# Side-chain changes in a minibinder against a Xylariales DUF4267 protein

A lone arginine stands out among the largely nonpolar side chains of a mostly helical site on a DUF4267 domain-containing protein from Xylariales. The binder is a 64-residue minibinder that meets this site with two helices and their adjoining loops.

Target sequence: MPSLLSVTDIAARTLGCVLVWSNYWWITGPVEAAKTFGIPDVTTPREAQLGLGIGGRNAAAGLAVLALSLTGQRRAVGTLFACWTLVGFTDIGICLMPGNNHVSYHFPATIAVAAVALAHLLV

Starting binder: MSKLSKEELRLAVNFFKIVLAALGGPPPPEGQKLALEFYKAVVTEGDDEVLEEAEEVVEEIEEE

All structures and effects described here are computed, and none has been confirmed by experiment. Each mutant is built on and compared with the baseline, the best design up to that point. Changes always refer to binder residues.

## 1. F15->L/L23->M

Both positions lie in the binder's first helix, where F15 rests against target A11 and T14, and L23 against target V18. Given F15->L/L23->M, the binder is predicted to bind the target better. L15 retains only T14, while M23 keeps V18 and extends to target S22 and W25. The longer, flexible methionine may cover more surface, although neither change is tested alone. Both enter the baseline.

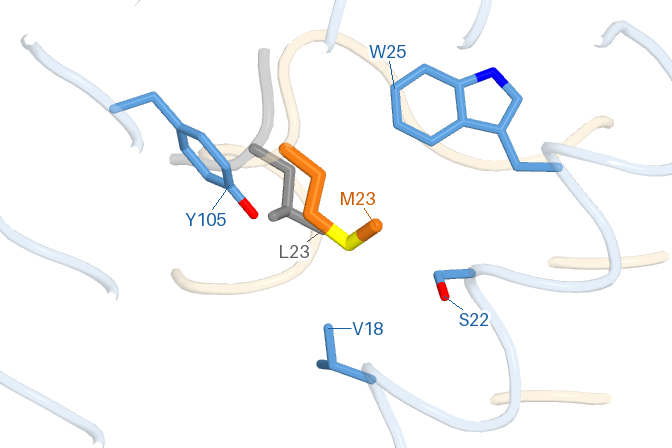
L23->M near target V18, S22, W25 and Y105, with the old side chain gray, the new one orange and target residues blue. Dashes in these pictures mark polar contacts in a single prediction; only those that persist from model to model count as bonds in the text.

## 2. M1->N

Binder M1, in the opening loop, lies against target D9 and R13. On this prediction, M1->N would make binding much weaker. N1 finds no stable contact, binder L4 leaves target I10, and the backbone hydrogen bond from binder V42 to target R13 disappears. Despite its charged neighbors, this position seems to suit a long nonpolar chain, which can lie along the arginine's hydrocarbon stem. The baseline keeps M1.

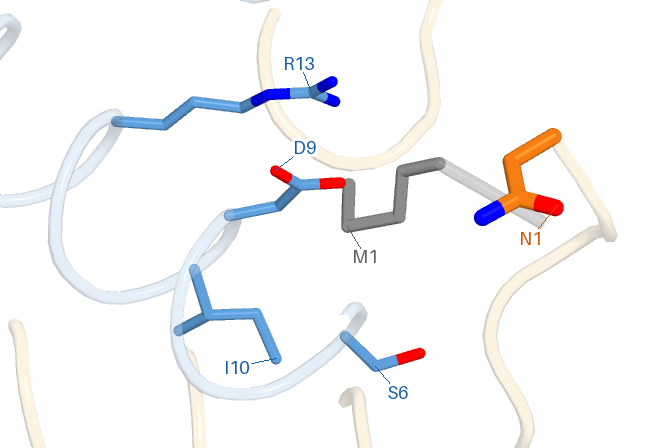
M1->N with target S6, D9, I10 and R13.

## 3. L4->I/A35->G

Binder L4, in the opening loop, contacts target I10, and A35, in the second helix, contacts target W21. The pair L4->I/A35->G is expected to worsen binding greatly. Both new residues merely graze their partners. The first helix also rearranges its contacts: E8 gains target I10 but loses its hydrogen bond to target S3, while A12 leaves target I10 and V19 leaves target T14. Altered branching at position 4 or the missing methyl group at 35 could be responsible. Neither change is retained.

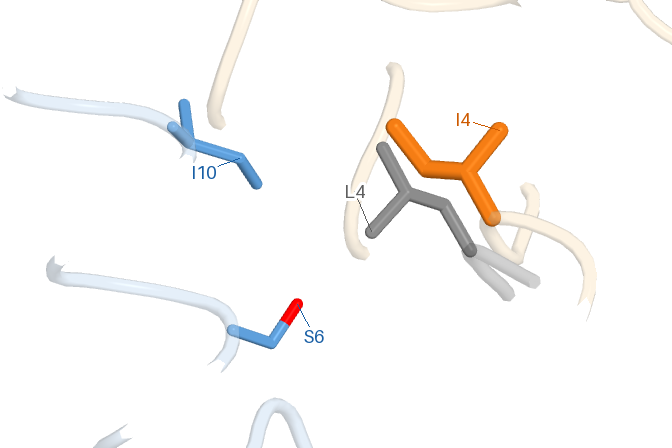
L4->I beside target S6 and I10.

## 4. A12->W/P28->W

Binder A12 faces target I10 from the first helix, and P28 meets target Y24 from the loop between the helices. After A12->W/P28->W, the modelled binder holds the target far more loosely than the baseline does. It has no reliable placement, so new contacts cannot be assigned. A tryptophan may simply not fit where a compact residue sat, at either position or both. The baseline stands.

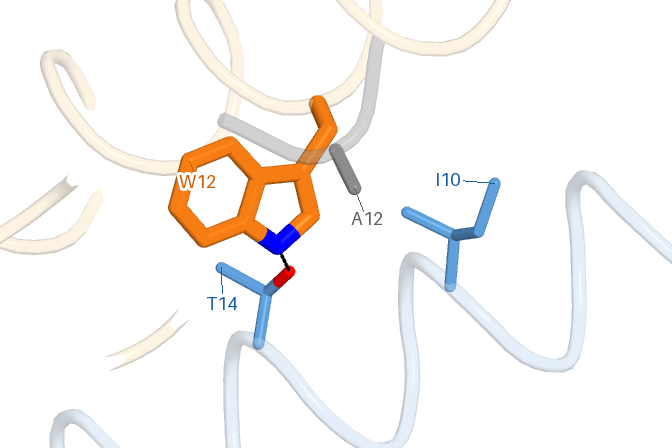
A12->W with target I10 and T14.

## 5. L15->A/G25->A

Binder L15 sits against target T14, while G25, in the connecting loop, only brushes target W25. For L15->A/G25->A, the computed effect on binding is essentially nil. A15 nearly loses T14, whereas A25 settles against the tryptophan. A small loss may offset a small gain, or both changes may matter little. Neither is carried forward.

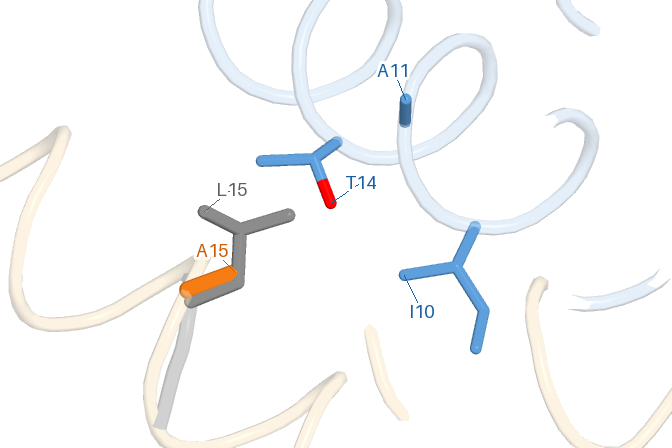
L15->A near target I10, A11 and T14.

## 6. L4->M/L11->D

Binder L4 touches target I10, and L11, in the first helix, touches target P2. With L4->M/L11->D, the binder is predicted to bind much more loosely. M4 still reaches I10, but D11 has no lasting partner, and binder E7 loses its hold on target M1 and P2. A new contact between binder F16 and target C17 does not compensate. A short, charged aspartate plausibly makes a poor cover for proline, though M4 may also contribute. Both changes are discarded.

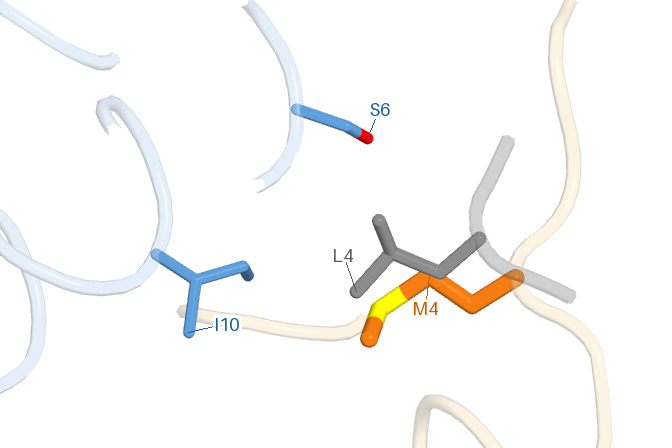
L4->M beside target S6 and I10.

## 7. A22->S/Y39->E

Binder A22, in the first helix, has only marginal contact with target Y105. Y39, in the second, hydrogen-bonds to target T14 and lies against T14 and C17. If the binder receives A22->S/Y39->E, it will likely bind far worse. No dependable arrangement of the complex emerges. Replacing an aromatic ring with a charge on a mostly nonpolar surface is the more obvious suspect, but the serine is not ruled out. The baseline is unchanged.

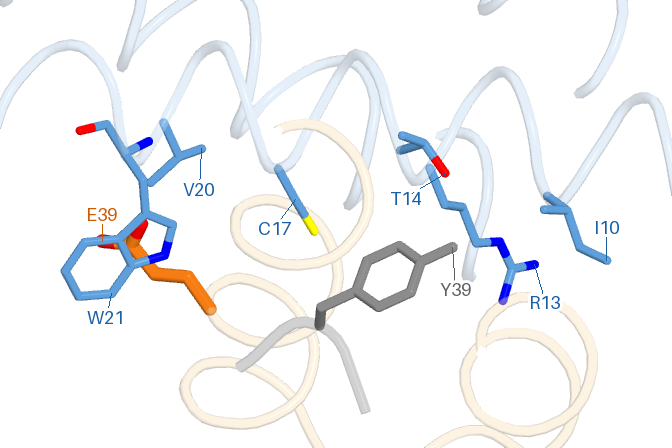
Y39->E, laid onto the earlier design's pose, among target I10, R13, T14, C17, V20 and W21.

## 8. L11->A

This mutant alters only binder L11, the first-helix neighbor of target P2. The prediction is that L11->A would make binding weaker. A11 makes no steady contact, and binder E7 again releases target M1 and P2, despite gains elsewhere such as binder P27 on target W25. Since both alanine and aspartate here coincide with that release, leucine probably helps seat the target's N-terminus. L11 stays.

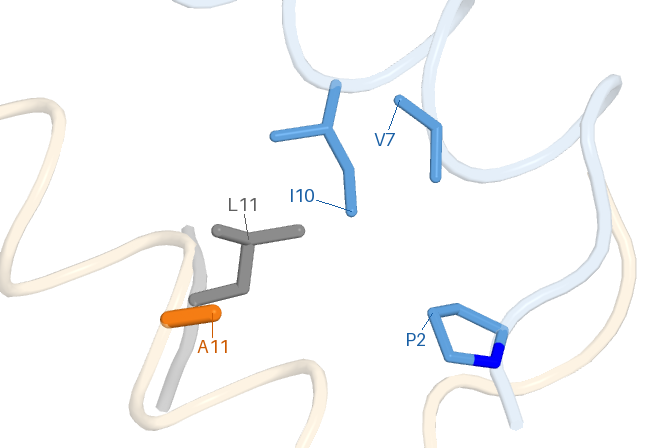
L11->A with target P2, V7 and I10.

## 9. E7->K/V43->P

Binder E7, in the first helix, hydrogen-bonds to the backbone of target M1 and rests on M1 and P2. V43, late in the second helix, skims target R13. Together, E7->K/V43->P are expected to worsen binding severely. The binder's position becomes uncertain. Lysine cannot accept a hydrogen bond as glutamate does, and proline may distort the helix beside binder V42, so either could explain the result. Neither is kept.

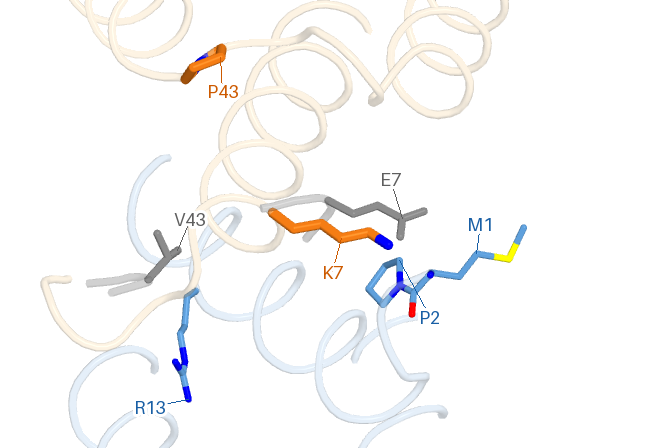
E7->K/V43->P with target M1, P2 and R13.

## 10. M1->D/E8->L

Binder M1 covers target D9 and R13. E8, in the first helix, touches target P2 and hydrogen-bonds to target S6 and the backbone of S3. After M1->D/E8->L, the predicted grip on the target is far looser than the baseline's. The complex cannot be modelled with confidence. Leucine cannot form the glutamate's hydrogen bonds, but asparagine alone at position 1 is already very costly, so the damage cannot be assigned to position 8. Both original residues remain.

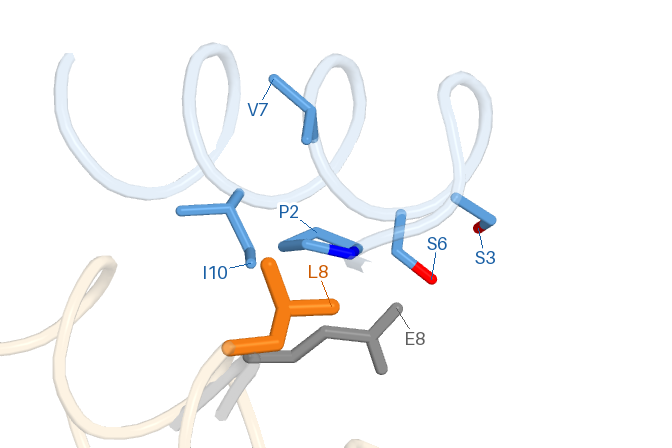
E8->L, laid onto the earlier design's pose, near target P2, S3, S6, V7 and I10.

## 11. F16->A

In the baseline, binder F16 reaches from the first helix to target V18. Toward this target, F16->A is computed to be strongly unfavorable. A16 has no consistent contact, and distant pairings also lapse: binder E7 against target M1, binder V19 against target T14, and binder P27 against target Y24. This spread suggests that the ring helps position the whole binder. F16 is retained.

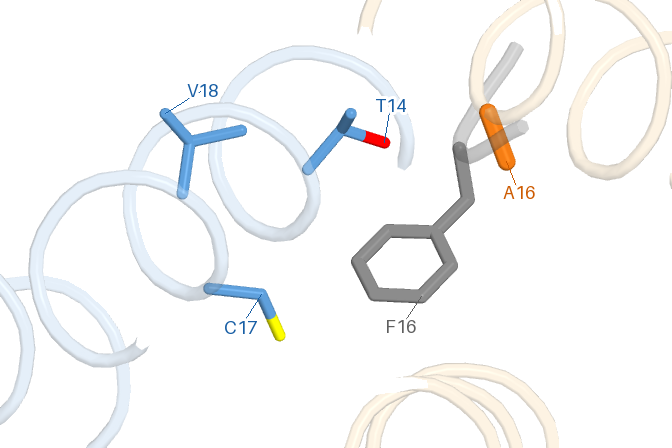
F16->A with target T14, C17 and V18.

## 12. P27->L

Binder P27, in the connecting loop, lies against target Y24. With P27->L, the binder is predicted to bind more tightly. L27 keeps Y24 and adds target W25, although binder M23 gives up target S22. Leucine projects farther than proline and probably covers the adjacent aromatic rings more fully. The change joins the baseline.

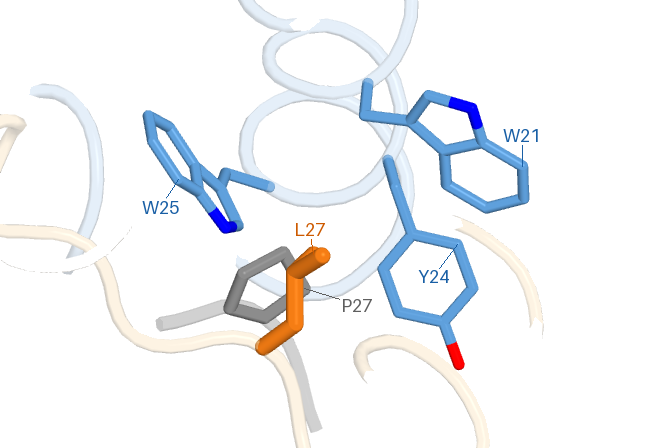
P27->L near target W21, Y24 and W25.

## 13. L15->M/A35->K

Binder L15 contacts target T14 from the first helix, and A35 contacts target W21 from the second. Given L15->M/A35->K, the binder will likely bind far worse. No trustworthy binding geometry results. Position 15 has accommodated phenylalanine, leucine and alanine, so a long, charged lysine crowding W21 is the likelier cause, though it is not isolated. Both changes are dropped.

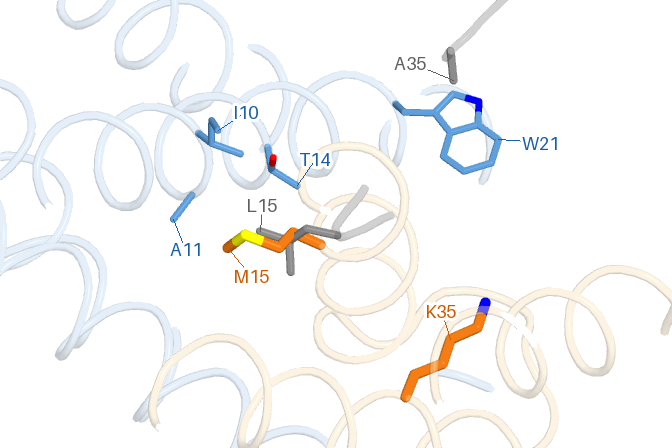
L15->M/A35->K with target I10, A11, T14 and W21.

## 14. M23->S

In the current baseline, binder M23 touches target V18 from the first helix. On this prediction, M23->S would leave binding about the same. S23 makes only glancing contact with target V18, W25 and T36. The methionine therefore seems to contribute little in this background, perhaps because binder L27 now covers W25. The baseline keeps M23.

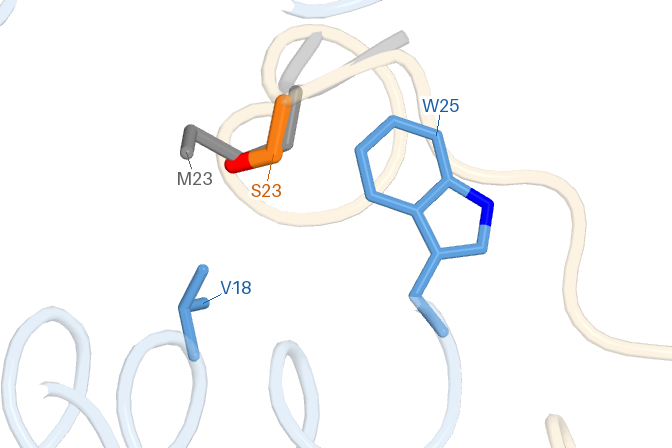
M23->S beside target V18 and W25.

## 15. M23->S/G25->M

Binder M23 rests on target V18, and the loop residue G25 now forms a backbone hydrogen bond to target W25. The combination M23->S/G25->M is expected to improve binding. S23 again only grazes the target, whereas M25 spreads across target W21, S22 and W25. Because the serine alone is neutral, the gain most likely comes from the methionine, which can mold to the tryptophans and reach farther than the earlier alanine. Whether it needs the smaller neighbor is untested. Both changes enter the baseline.

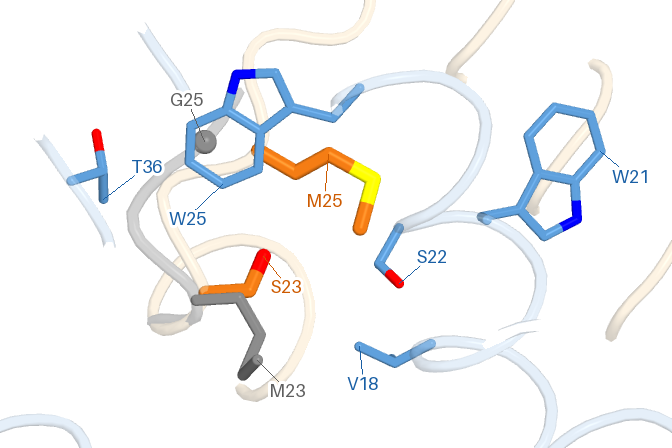
M23->S/G25->M with target V18, W21, S22, W25 and T36.

## 16. E45->A

Binder E45, in the loop after the second helix, forms a salt bridge with target R13 and touches target L70. After E45->A, the modelled binder holds the target more loosely than the baseline does. A45 scarcely reaches either residue, so the cost probably reflects the loss of both charge pairing and side-chain length. E45 is kept.

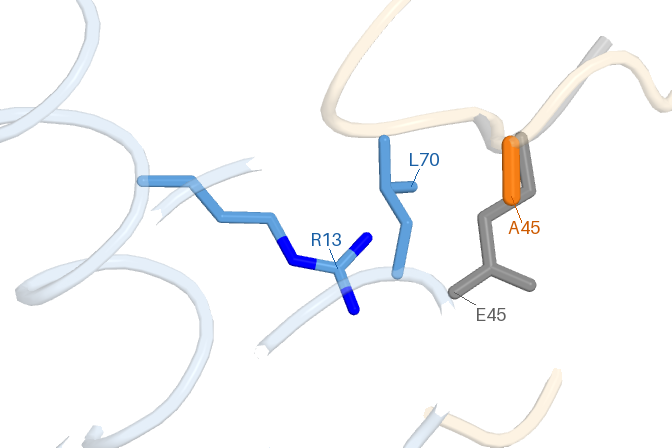
E45->A with target R13 and L70.

## The best design and the target's preferences

Mutant 15 is the best design overall, differing from the start by F15->L/L23->S/G25->M/P27->L. Its interface is modelled with confidence, and its predicted binding is far better than that of the starting binder.

Final binder: MSKLSKEELRLAVNLFKIVLAASGMPLPPEGQKLALEFYKAVVTEGDDEVLEEAEEVVEEIEEE

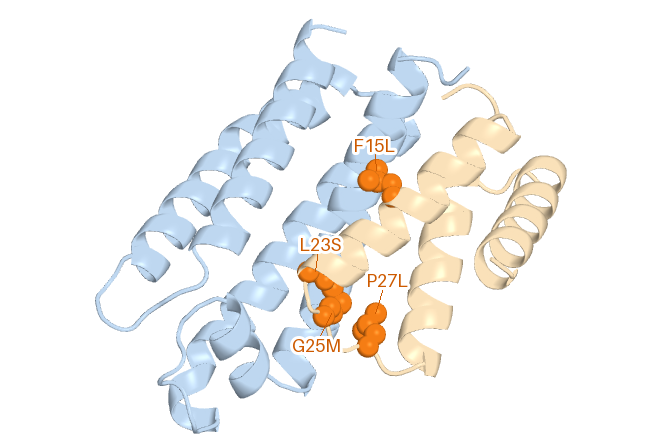
The final complex, with the target pale blue, the binder pale orange and side chains that differ from the start as orange spheres.

The predictions favor sizeable nonpolar side chains on the target's aromatic patch of W21, Y24 and W25, supplied by binder M25 and L27. Single changes also support a long nonpolar residue at binder position 1 beside target R13, a large ring at 16 against target V18, and an acid at 45 to pair with R13. Leucine is preferred at 11, although its contact with target P2 is not evident in the final model. Positions 15 and 23 appear more tolerant.

Other preferences rest on paired changes or contacts alone. Binder E7 and E8 hydrogen-bond to the target's N-terminal segment, L4 and the small A12 meet target I10, and the compact P28 and A35 meet target Y24 and W21. Binder Y39 offers target T14 both a ring and a hydroxyl group, while F38 and V42 cover target C17 and L66.

The predictions argue against short polar residues at binder position 1 and against trimming 11, 16 or 45 to alanine. More tentatively, they disfavor tryptophan at 12 or 28, glycine or lysine at 35, an acid at 39, proline at 43, and replacing the glutamates at 7 and 8.